Nanobody side chains at the CheX interface

This site on the chemotaxis protein CheX posed a problem of mixed chemistry. Its helices and loops placed methionine, leucine, isoleucine and phenylalanine beside serines and glutamates, so a binder had to cover greasy surface while accommodating polar neighbours.

The CheX sequence was: MTDLVHPFFKATQEVFRLMLDLDIQKAAPEQVAELQNKALYVSIGIIGDLEGKIDYCFPESMTLEIVRILSGMEMSELDDFVTSAISEVVNIISGNAMTGLFENQVQCDIQTPHIQIAEANAEWGQSGNFLSLETSIGPLLVDIQLTNKAA

The starting nanobody (VHH) was: QVQLVETGGGLVQPGGSLRLSCTASGYTSGYTVTNWVRQAPGKGLEWLSGIIEGVPVPYYVDSVKGRFTISRDNAKNTLYLQMNSLQPDDTAVYFCARKIYNLPEGTKREYWGQGTQVTVSS

Backbone model:
């Protein structure tokens, strides 16, 4: 049974530490702060030995702070630049997770991310492969919806 | 080791245009963020515009949106800033700054050029 959670946790942890200088920890779902307002939802399709998608949920304030760290500029709106920057962070995390899967003989590739800004939705992201993550700038939720490709 | 060199500054009349270039040399492997930053006489640094590698949308501060355009020539390892409709308050030293994230080896580096003077005066 392929461990689908660990490669994504490790990839997320590495990217946050190296690009943002932030630590990230797993949290129990009940310990993660509920989203209060807007969040950036990024969905990325996966093809190859596994098929499906990965959904990332970034609270609005976390999104703006990530982009401030990367760009050096204070951001106040979820504009095209901000959403594009978060999409690239998701590409990097997901790509590194694919490398982690490949080390275990699982070969996959990512597709172009799809982005949606929406109000918090409590019904989002409750699959069996769910990561609740805590950082000093807010929670990050990752829902891993991957299955083996049928022969 | 990365070195950044800005060129293209000079004296221009109000309403004129200039194109600045920032050419990088040396090792550039990794994910990069490259910015144009200016410092007017007696003022602090002002971040104007930038490109994050892999992000198709550059960013601009509101004061230069519509007048300045950032672009990139990867073959020449050169970043450009096209500045149109220049006014006296655009007078400053213009710097190119680059942050490099060397994933997965875990280093982050920041480089600055020496700057190029832009003077807008009649």
């Amino acid at each position: 049974m392929t461990d689908l959670v660990h490669p994504f946790f490790k990839a997320t942890q590495e990217v946050f530490r190296l690009m943002l200088d932030l630590d990230i920890q797993k949290a129990a779902p009940e310990q993660v702060a509920e989203l209060q307002n807007k969040a950036l939802y990024v969905s990325i399709g996966i093809i190859g030995d596994l098929e499906g998608k990965i959904d990332y949920c970034f609270p609005e304030s976390m999104t703006l702070e990530i982009v401030r760290i990367l760009s050096g500029m204070e951001m106040s709106e979820l504009d095209d630049f901000v959403t594009s920057a978060i999409s690239e962070v998701v590409n990097i995390i997901s790509g590194n997770a694919m490398t982690g899967l490949f080390e275990n003989q699982v070969q996959c590739d990512i597709q172009t991310p799809h982005i949606q800004i929406a109000e918090a939705n409590a019904e989002w992201g409750q699959s069996g492969n769910f990561l609740s993550l805590e950082t000093s700038i807010g929670p990050l939720l990752v829902d891993i919806q991957l299955t083996n490709k049928a022969a | 080791q990365v070195q950044l060199v800005e060129t293209g500054g000079g004296l221009v009349q109000p309403g004129g245009s200039l194109r600045l270039s920032c050419t990088a040399s040396g090792y550039t492997s990794g994910y990069t963020v490259t910015n144009w930053v200016r410092q007017a006489p007696g003022k602090g640094l002002e971040w104007l515009s930038g490109i994050i590698e892999g992000v198709p949308v550059p960013y601009y501060v509101d004061s230069v949106k519509g007048r300045f355009t950032i672009s990139r020539d990867n073959a020449k390892n050169t970043l450009y800033l096209q500045m149109n409709s220049l006014q006296p308050d655009d007078t400053a030293v213009y710097f190119c700054a680059r942050k490099i994230y060397n994933l997965p080896e875990g280093t982050k580096r920041e480089y600055w050029g020496q700057g190029t003077q832009v003077t807008v005066s009649s």

Every structure and effect reported here rested on computer prediction rather than measurement. Numbering ran sequentially along each chain, without an antibody scheme. All swaps were in the nanobody, and each mutant was built on and compared with the incumbent, the best design up to that point.

Mutant 1. G54D put an aspartate in CDR2, where glycine had grazed CheX E88. The swap was expected to hurt, and the starting design stayed. No reliable pose emerged, but repulsion between two acids or the loss of glycine's backbone freedom may have been responsible.

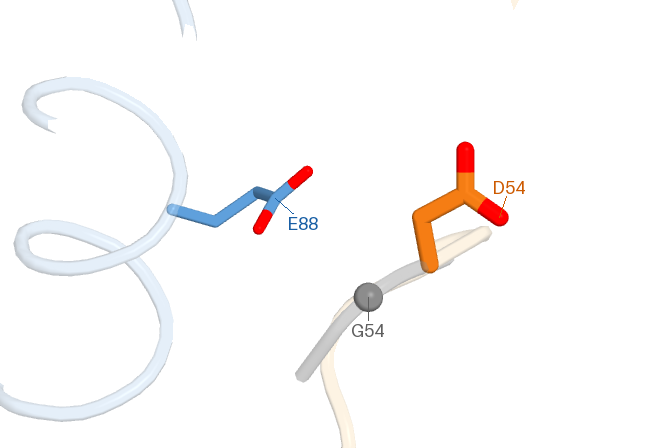
G54D beside CheX E88, with the old side chain in gray, the new one in orange and the target in blue. The close-ups each come from a single predicted structure, whose polar contacts are dashed; only those that persist from model to model count as bonds in the text.

Mutant 2. E53R/Y59E/Y101L changed a glutamate that brushed CheX E88, along with two tyrosines. Y59 had hydrogen-bonded to the backbone of CheX S71 and packed against S71, M73 and F81, while Y101 lay on CheX M19 and L70. The combination was expected to reduce affinity sharply and was dropped. Its placement was uncertain, though removing two aromatic rings from largely nonpolar contacts was a plausible cost.

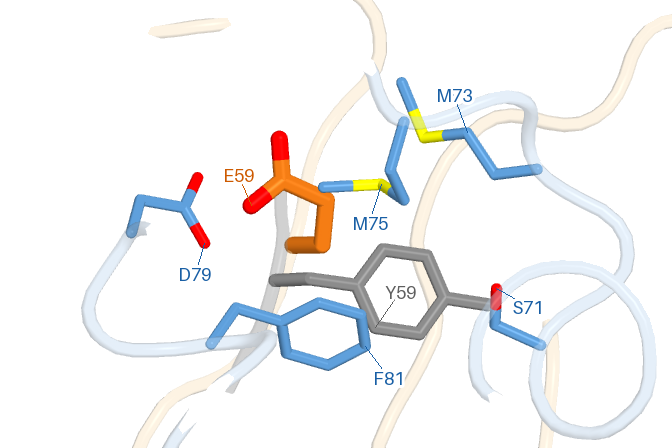
Y59E with CheX S71, M73, M75, D79 and F81.

Mutant 3. I52E replaced a CDR2 isoleucine that rested on CheX F81. This was expected to reduce affinity, so isoleucine remained. The new contacts could not be assigned, but a carboxylate was probably a poor partner for the phenyl ring.

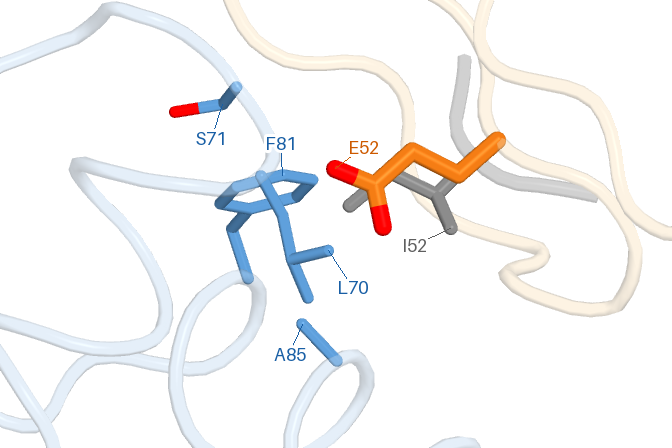
I52E with CheX L70, S71, F81 and A85.

Mutant 4. In N35Y/Y101S/L103Q, the asparagine had only skimmed CheX S71, whereas Y101 covered CheX M19 and L70, and L103 met CheX L18. Together the swaps were expected to hurt, and none was kept. There was no dependable pose to inspect. Making two CDR3 side chains polar may have weakened hydrophobic packing, although the added tyrosine could also have mattered.

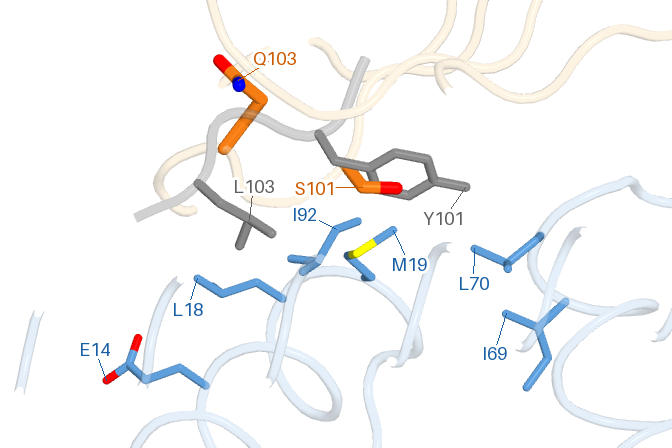
Y101S/L103Q laid onto the incumbent's pose, near CheX L18, M19 and L70.

Mutant 5. I52V/V57Y/Y101L altered three packing residues: I52 on CheX F81, V57 on CheX D80, F81 and S84, and Y101 on CheX M19 and L70. The set was expected to hurt badly and was discarded. The complex could not be modelled with confidence. All three positions stayed broadly hydrophobic, which suggested that shape mattered too.

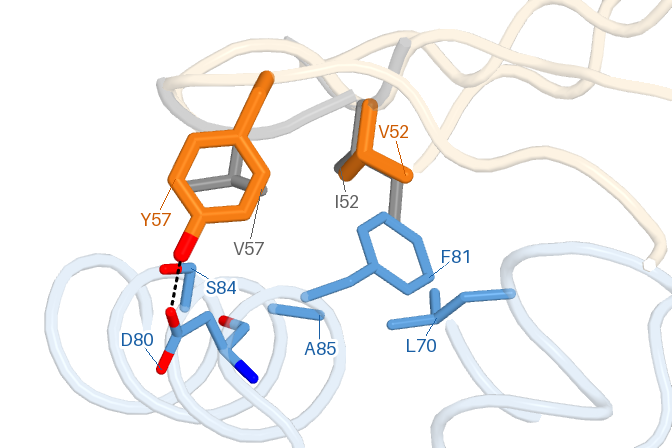
V57Y/I52V with CheX L70, D80, F81, S84 and A85.

Mutant 6. V55Y enlarged a CDR2 valine seated against CheX S84, A85 and E88. This swap alone was expected to reduce affinity greatly, and valine stayed. No trustworthy pose resulted, perhaps because a position so close to the helix left little room for a ring.

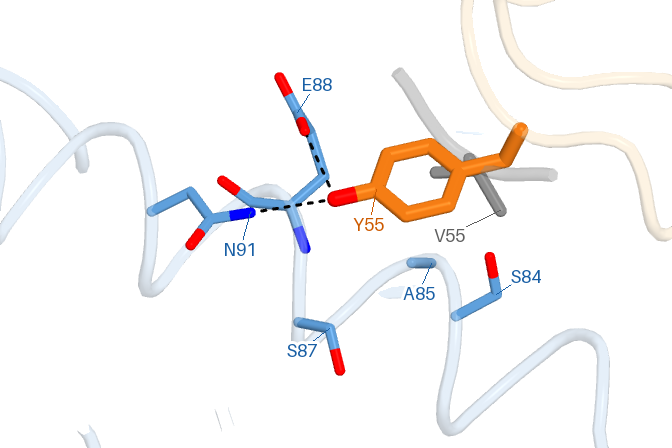
V55Y with CheX S84, A85, S87, E88 and N91.

Mutant 7. V57W introduced tryptophan where valine had met CheX D80, F81 and S84. It was expected to hurt severely and was not retained. The binding geometry was unresolved, but the indole may have crowded the fit of CDR2 around CheX F81.

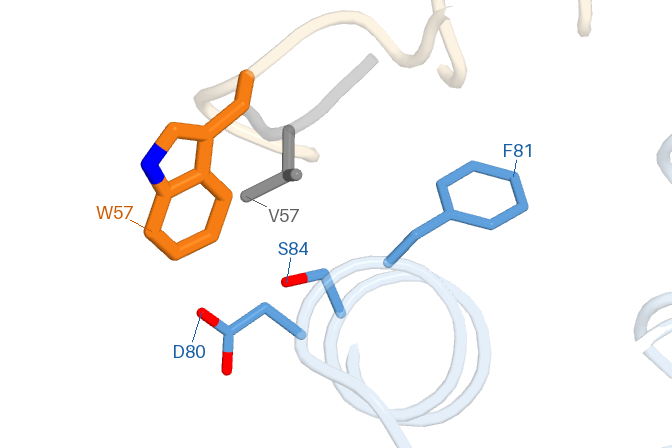
V57W with CheX D80, F81 and S84.

Mutant 8. I52A/Y101P/P104R shortened a partner of CheX F81, removed the ring lying on CheX M19 and L70, and replaced a proline with no steady contact. These swaps were expected to reduce affinity steeply, leaving the incumbent in place. Without a credible pose, lost packing and a CDR3 reshaped by the proline changes were only possible explanations.

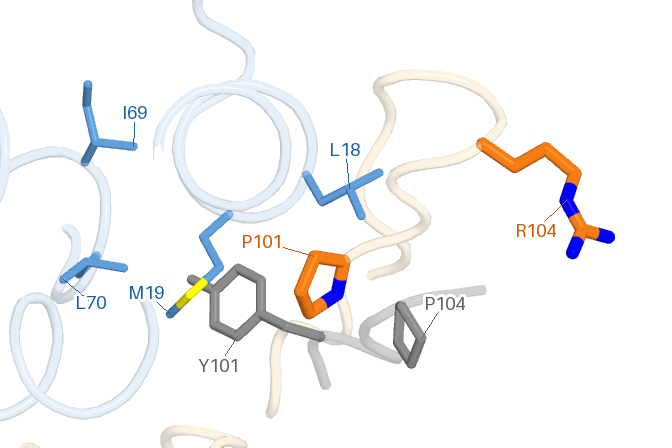
Y101P/P104R laid onto the incumbent's pose, near CheX L18, M19, I69 and L70.

Mutant 9. E53K reversed the charge of a CDR2 residue in marginal contact with CheX E88. It was expected to enhance affinity greatly, and this mutant became the incumbent. The lysine still only grazed that glutamate, while the nanobody's L103 gained packing against CheX V15. Relief of charge repulsion may have contributed in this background, but no salt bridge appeared.

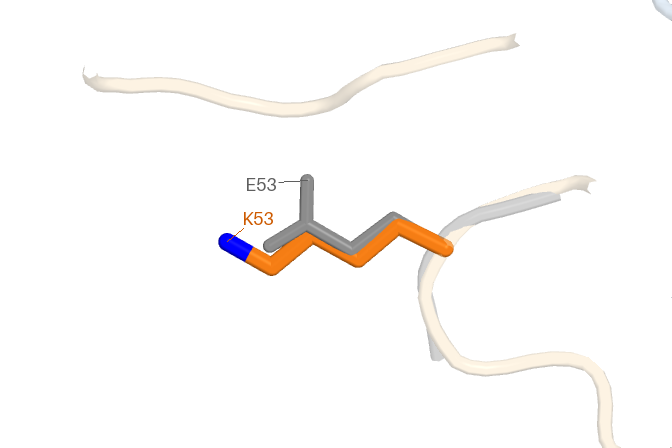
E53K, with no CheX residue close enough to draw.

Mutant 10. S29F/T34S/K53E changed two CDR1 residues that lacked steady target contacts and restored glutamate where lysine had brushed CheX E88. The trio was expected to help and was carried forward as the new incumbent. F29 and S34 made no steady contacts either, and E53 remained peripheral, so their contacts did not explain the gain. The CDR1 pair, now the only differences from the start, may have influenced loop shape. Lysine at 53 was evidently dispensable.

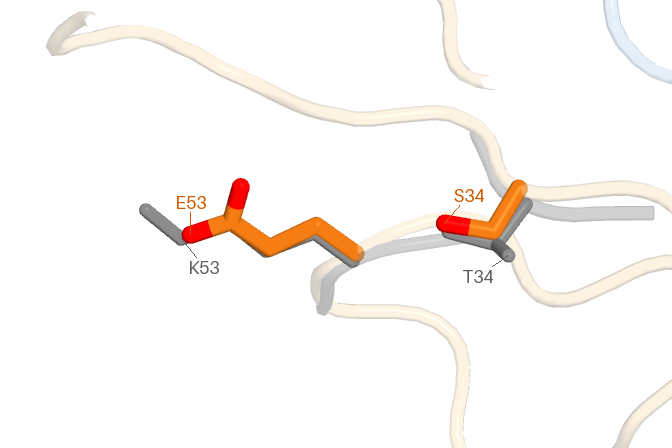
K53E/T34S, with no CheX residue near enough to show.

Mutant 11. P58A removed a CDR2 proline that lightly touched CheX F81. The swap was expected to make little difference and was not adopted. Alanine kept the same faint contact, suggesting that the proline ring was not essential.

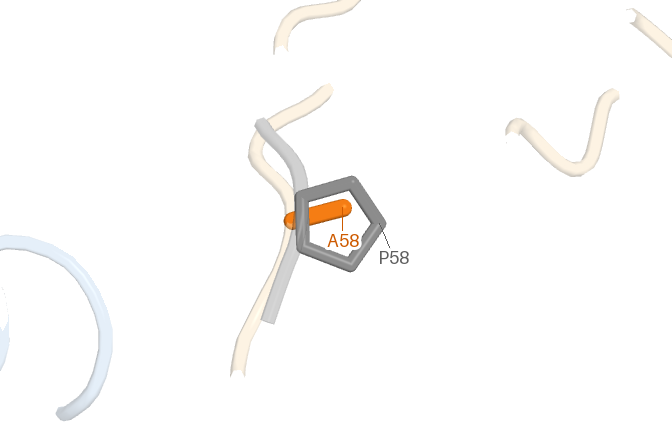
P58A, with no target residue within drawing range.

Mutant 12. V57P/K99R/E105R replaced a valine now packed against CheX F81 alone, a lysine skimming CheX I69 and a glutamate without a steady partner. The mutant was expected to hurt affinity badly and was set aside. It had no reliable pose. Proline may have distorted CDR2, or the arginines may have disturbed CDR3.

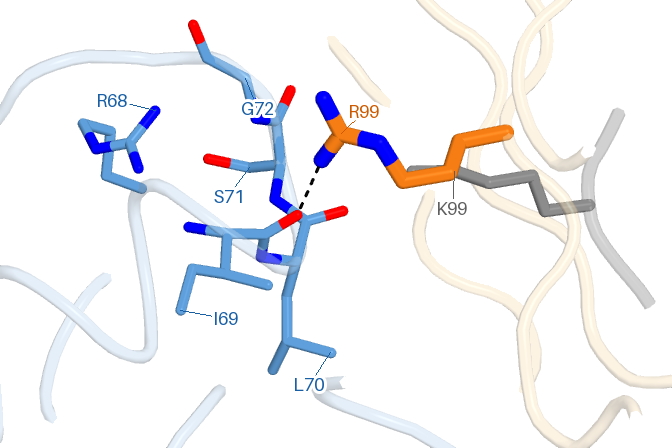
K99R with CheX R68, I69, L70, S71 and G72.

Mutant 13. V33W expanded a CDR1 valine that just reached CheX L70. This was expected to reduce affinity sharply, so valine was kept. Tryptophan packed against CheX M19 and L70, but the nanobody's V55 lost its hold on CheX F81 and A85. The added bulk seemed to gain local contact at the expense of CDR2.

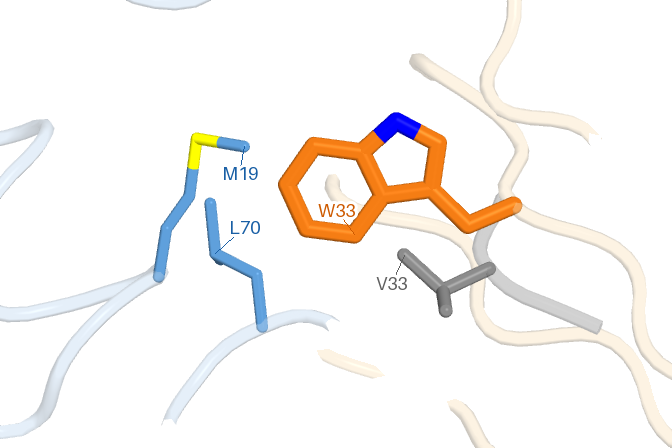
V33W with CheX M19 and L70.

Mutant 14. G106F added a ring to a CDR3 position that had grazed CheX L18. It was expected to leave affinity about the same, and the incumbent stood. Phenylalanine lay against CheX E14, R17 and L18. That partly charged surface may have offered too little to offset the loss of glycine's flexibility.

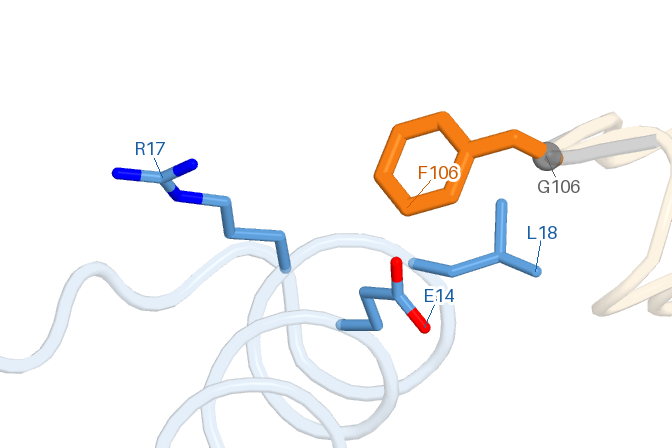
G106F with CheX E14, R17 and L18.

Mutant 15. L103P replaced the CDR3 leucine nestled against CheX V15 and L18. The swap was expected to hurt greatly and was rejected. Proline held on to CheX L18 but lost V15, probably through shorter reach or a more constrained backbone.

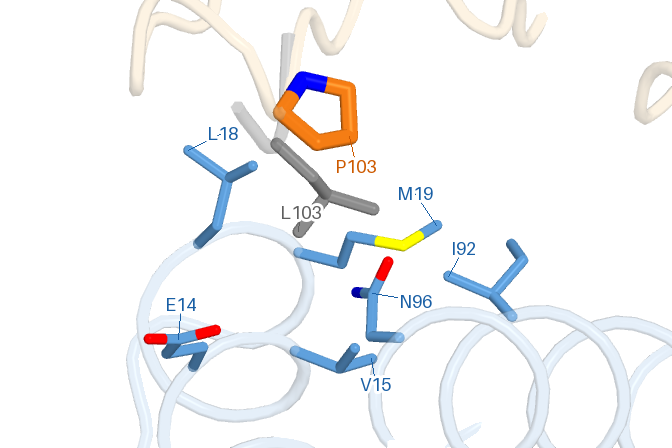
L103P with CheX V15, L18 and their neighbours.

Mutant 16. V55L/Y59W/L103I changed V55 on CheX F81, S84, A85 and E88, Y59 on CheX M73, M75 and F81, and L103 on CheX V15 and L18. Though conservative, the swaps were expected to reduce affinity steeply, and all were dropped. I103 added CheX M19 and N96, W59 traded CheX M75 for S71, and both L55 and the unchanged I52 lost CheX F81. Uncovering that ring may have outweighed the new contacts, but no single swap could be blamed.

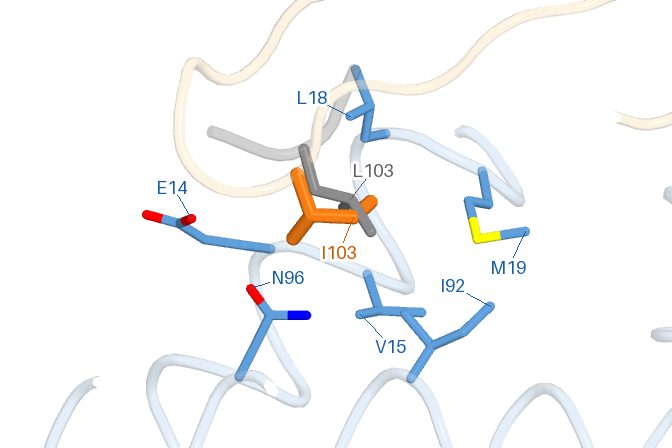
L103I with CheX V15, L18, M19, N96 and nearby residues.

Mutant 17. L103H/T107F/K108L replaced the leucine on CheX V15 and L18, plus two CDR3 residues that skimmed CheX L18. The combination was expected to hurt severely and went no further. H103 merely brushed CheX N96, F107 found no steady partner and L108 stayed marginal. Elsewhere, V33 gained packing on CheX L70 and K99 hydrogen-bonded to the backbone of CheX I69, apparently too little to make up for the leucine's contacts.

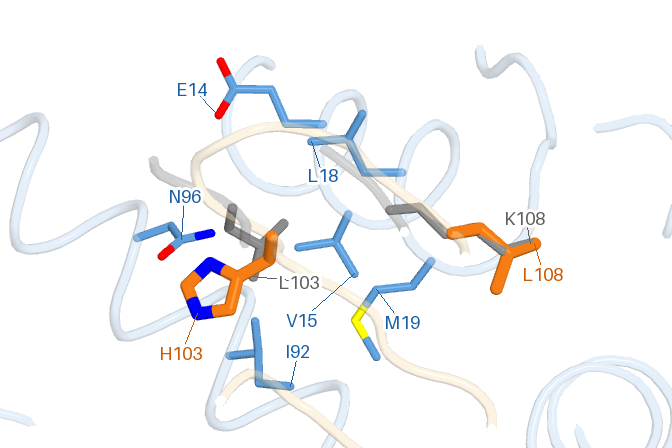
L103H/K108L with CheX V15, L18, N96 and surrounding residues.

Mutant 18. E53R/Y59W/G106I altered the tyrosine on CheX M73, M75 and F81, along with residues that grazed CheX E88 and L18. It was expected to reduce affinity greatly, and the incumbent held. No dependable pose was available. Both mutants carrying Y59W fared poorly, hinting that the indole fitted badly, but neither isolated that swap.

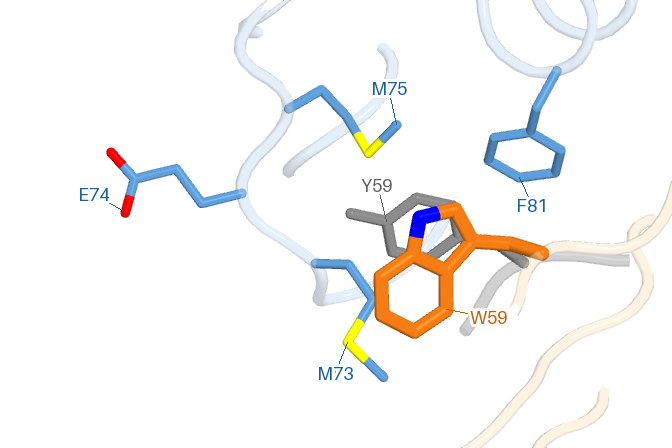
Y59W with CheX M73, E74, M75 and F81.

The best design overall was mutant 10, which differed from the start only by S29F/T34S. Its interface was confidently predicted, and the pair was expected to enhance affinity greatly over the starting nanobody.

Its sequence was: QVQLVETGGGLVQPGGSLRLSCTASGYTFGYTVSNWVRQAPGKGLEWLSGIIEGVPVPYYVDSVKGRFTISRDNAKNTLYLQMNSLQPDDTAVYFCARKIYNLPEGTKREYWGQGTQVTVSS

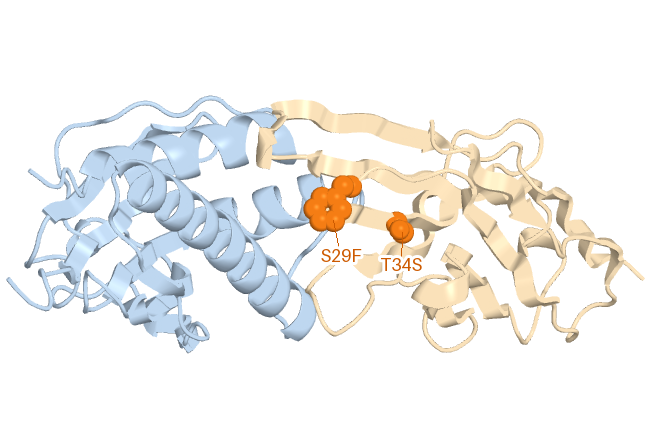
The final complex, with CheX in pale blue, the nanobody in pale orange and the side chains that differ from the start as orange spheres.

The predictions favored closely fitted hydrophobic side chains on two patches. On one, the nanobody's I52, V55, V57 and Y59 gathered around CheX F81, with Y59 also covering CheX M73 and M75 and framework W47 meeting CheX M73. This patch suited compact branched residues at 52, 55 and 57 and probably tyrosine at 59. On the other, aromatic Y101 covered CheX L18 and M19, and aliphatic L103 reached CheX V15 and L18. The nanobody's Y31, never varied, also lay on CheX I92.

Among the things to avoid were acids at 52 or 54, large rings at 33, 55 or 57, and proline at 103. Every mutant that replaced Y59 or Y101 was also disfavored, though each carried other swaps. Alanine at 58 and phenylalanine at 106 were tolerated, and lysine at 53 was favored in the starting background without being required. Overall, the predictions favored preserving the fit on both patches, together with F29 and S34 in CDR1, over adding bulk to reach more of the target.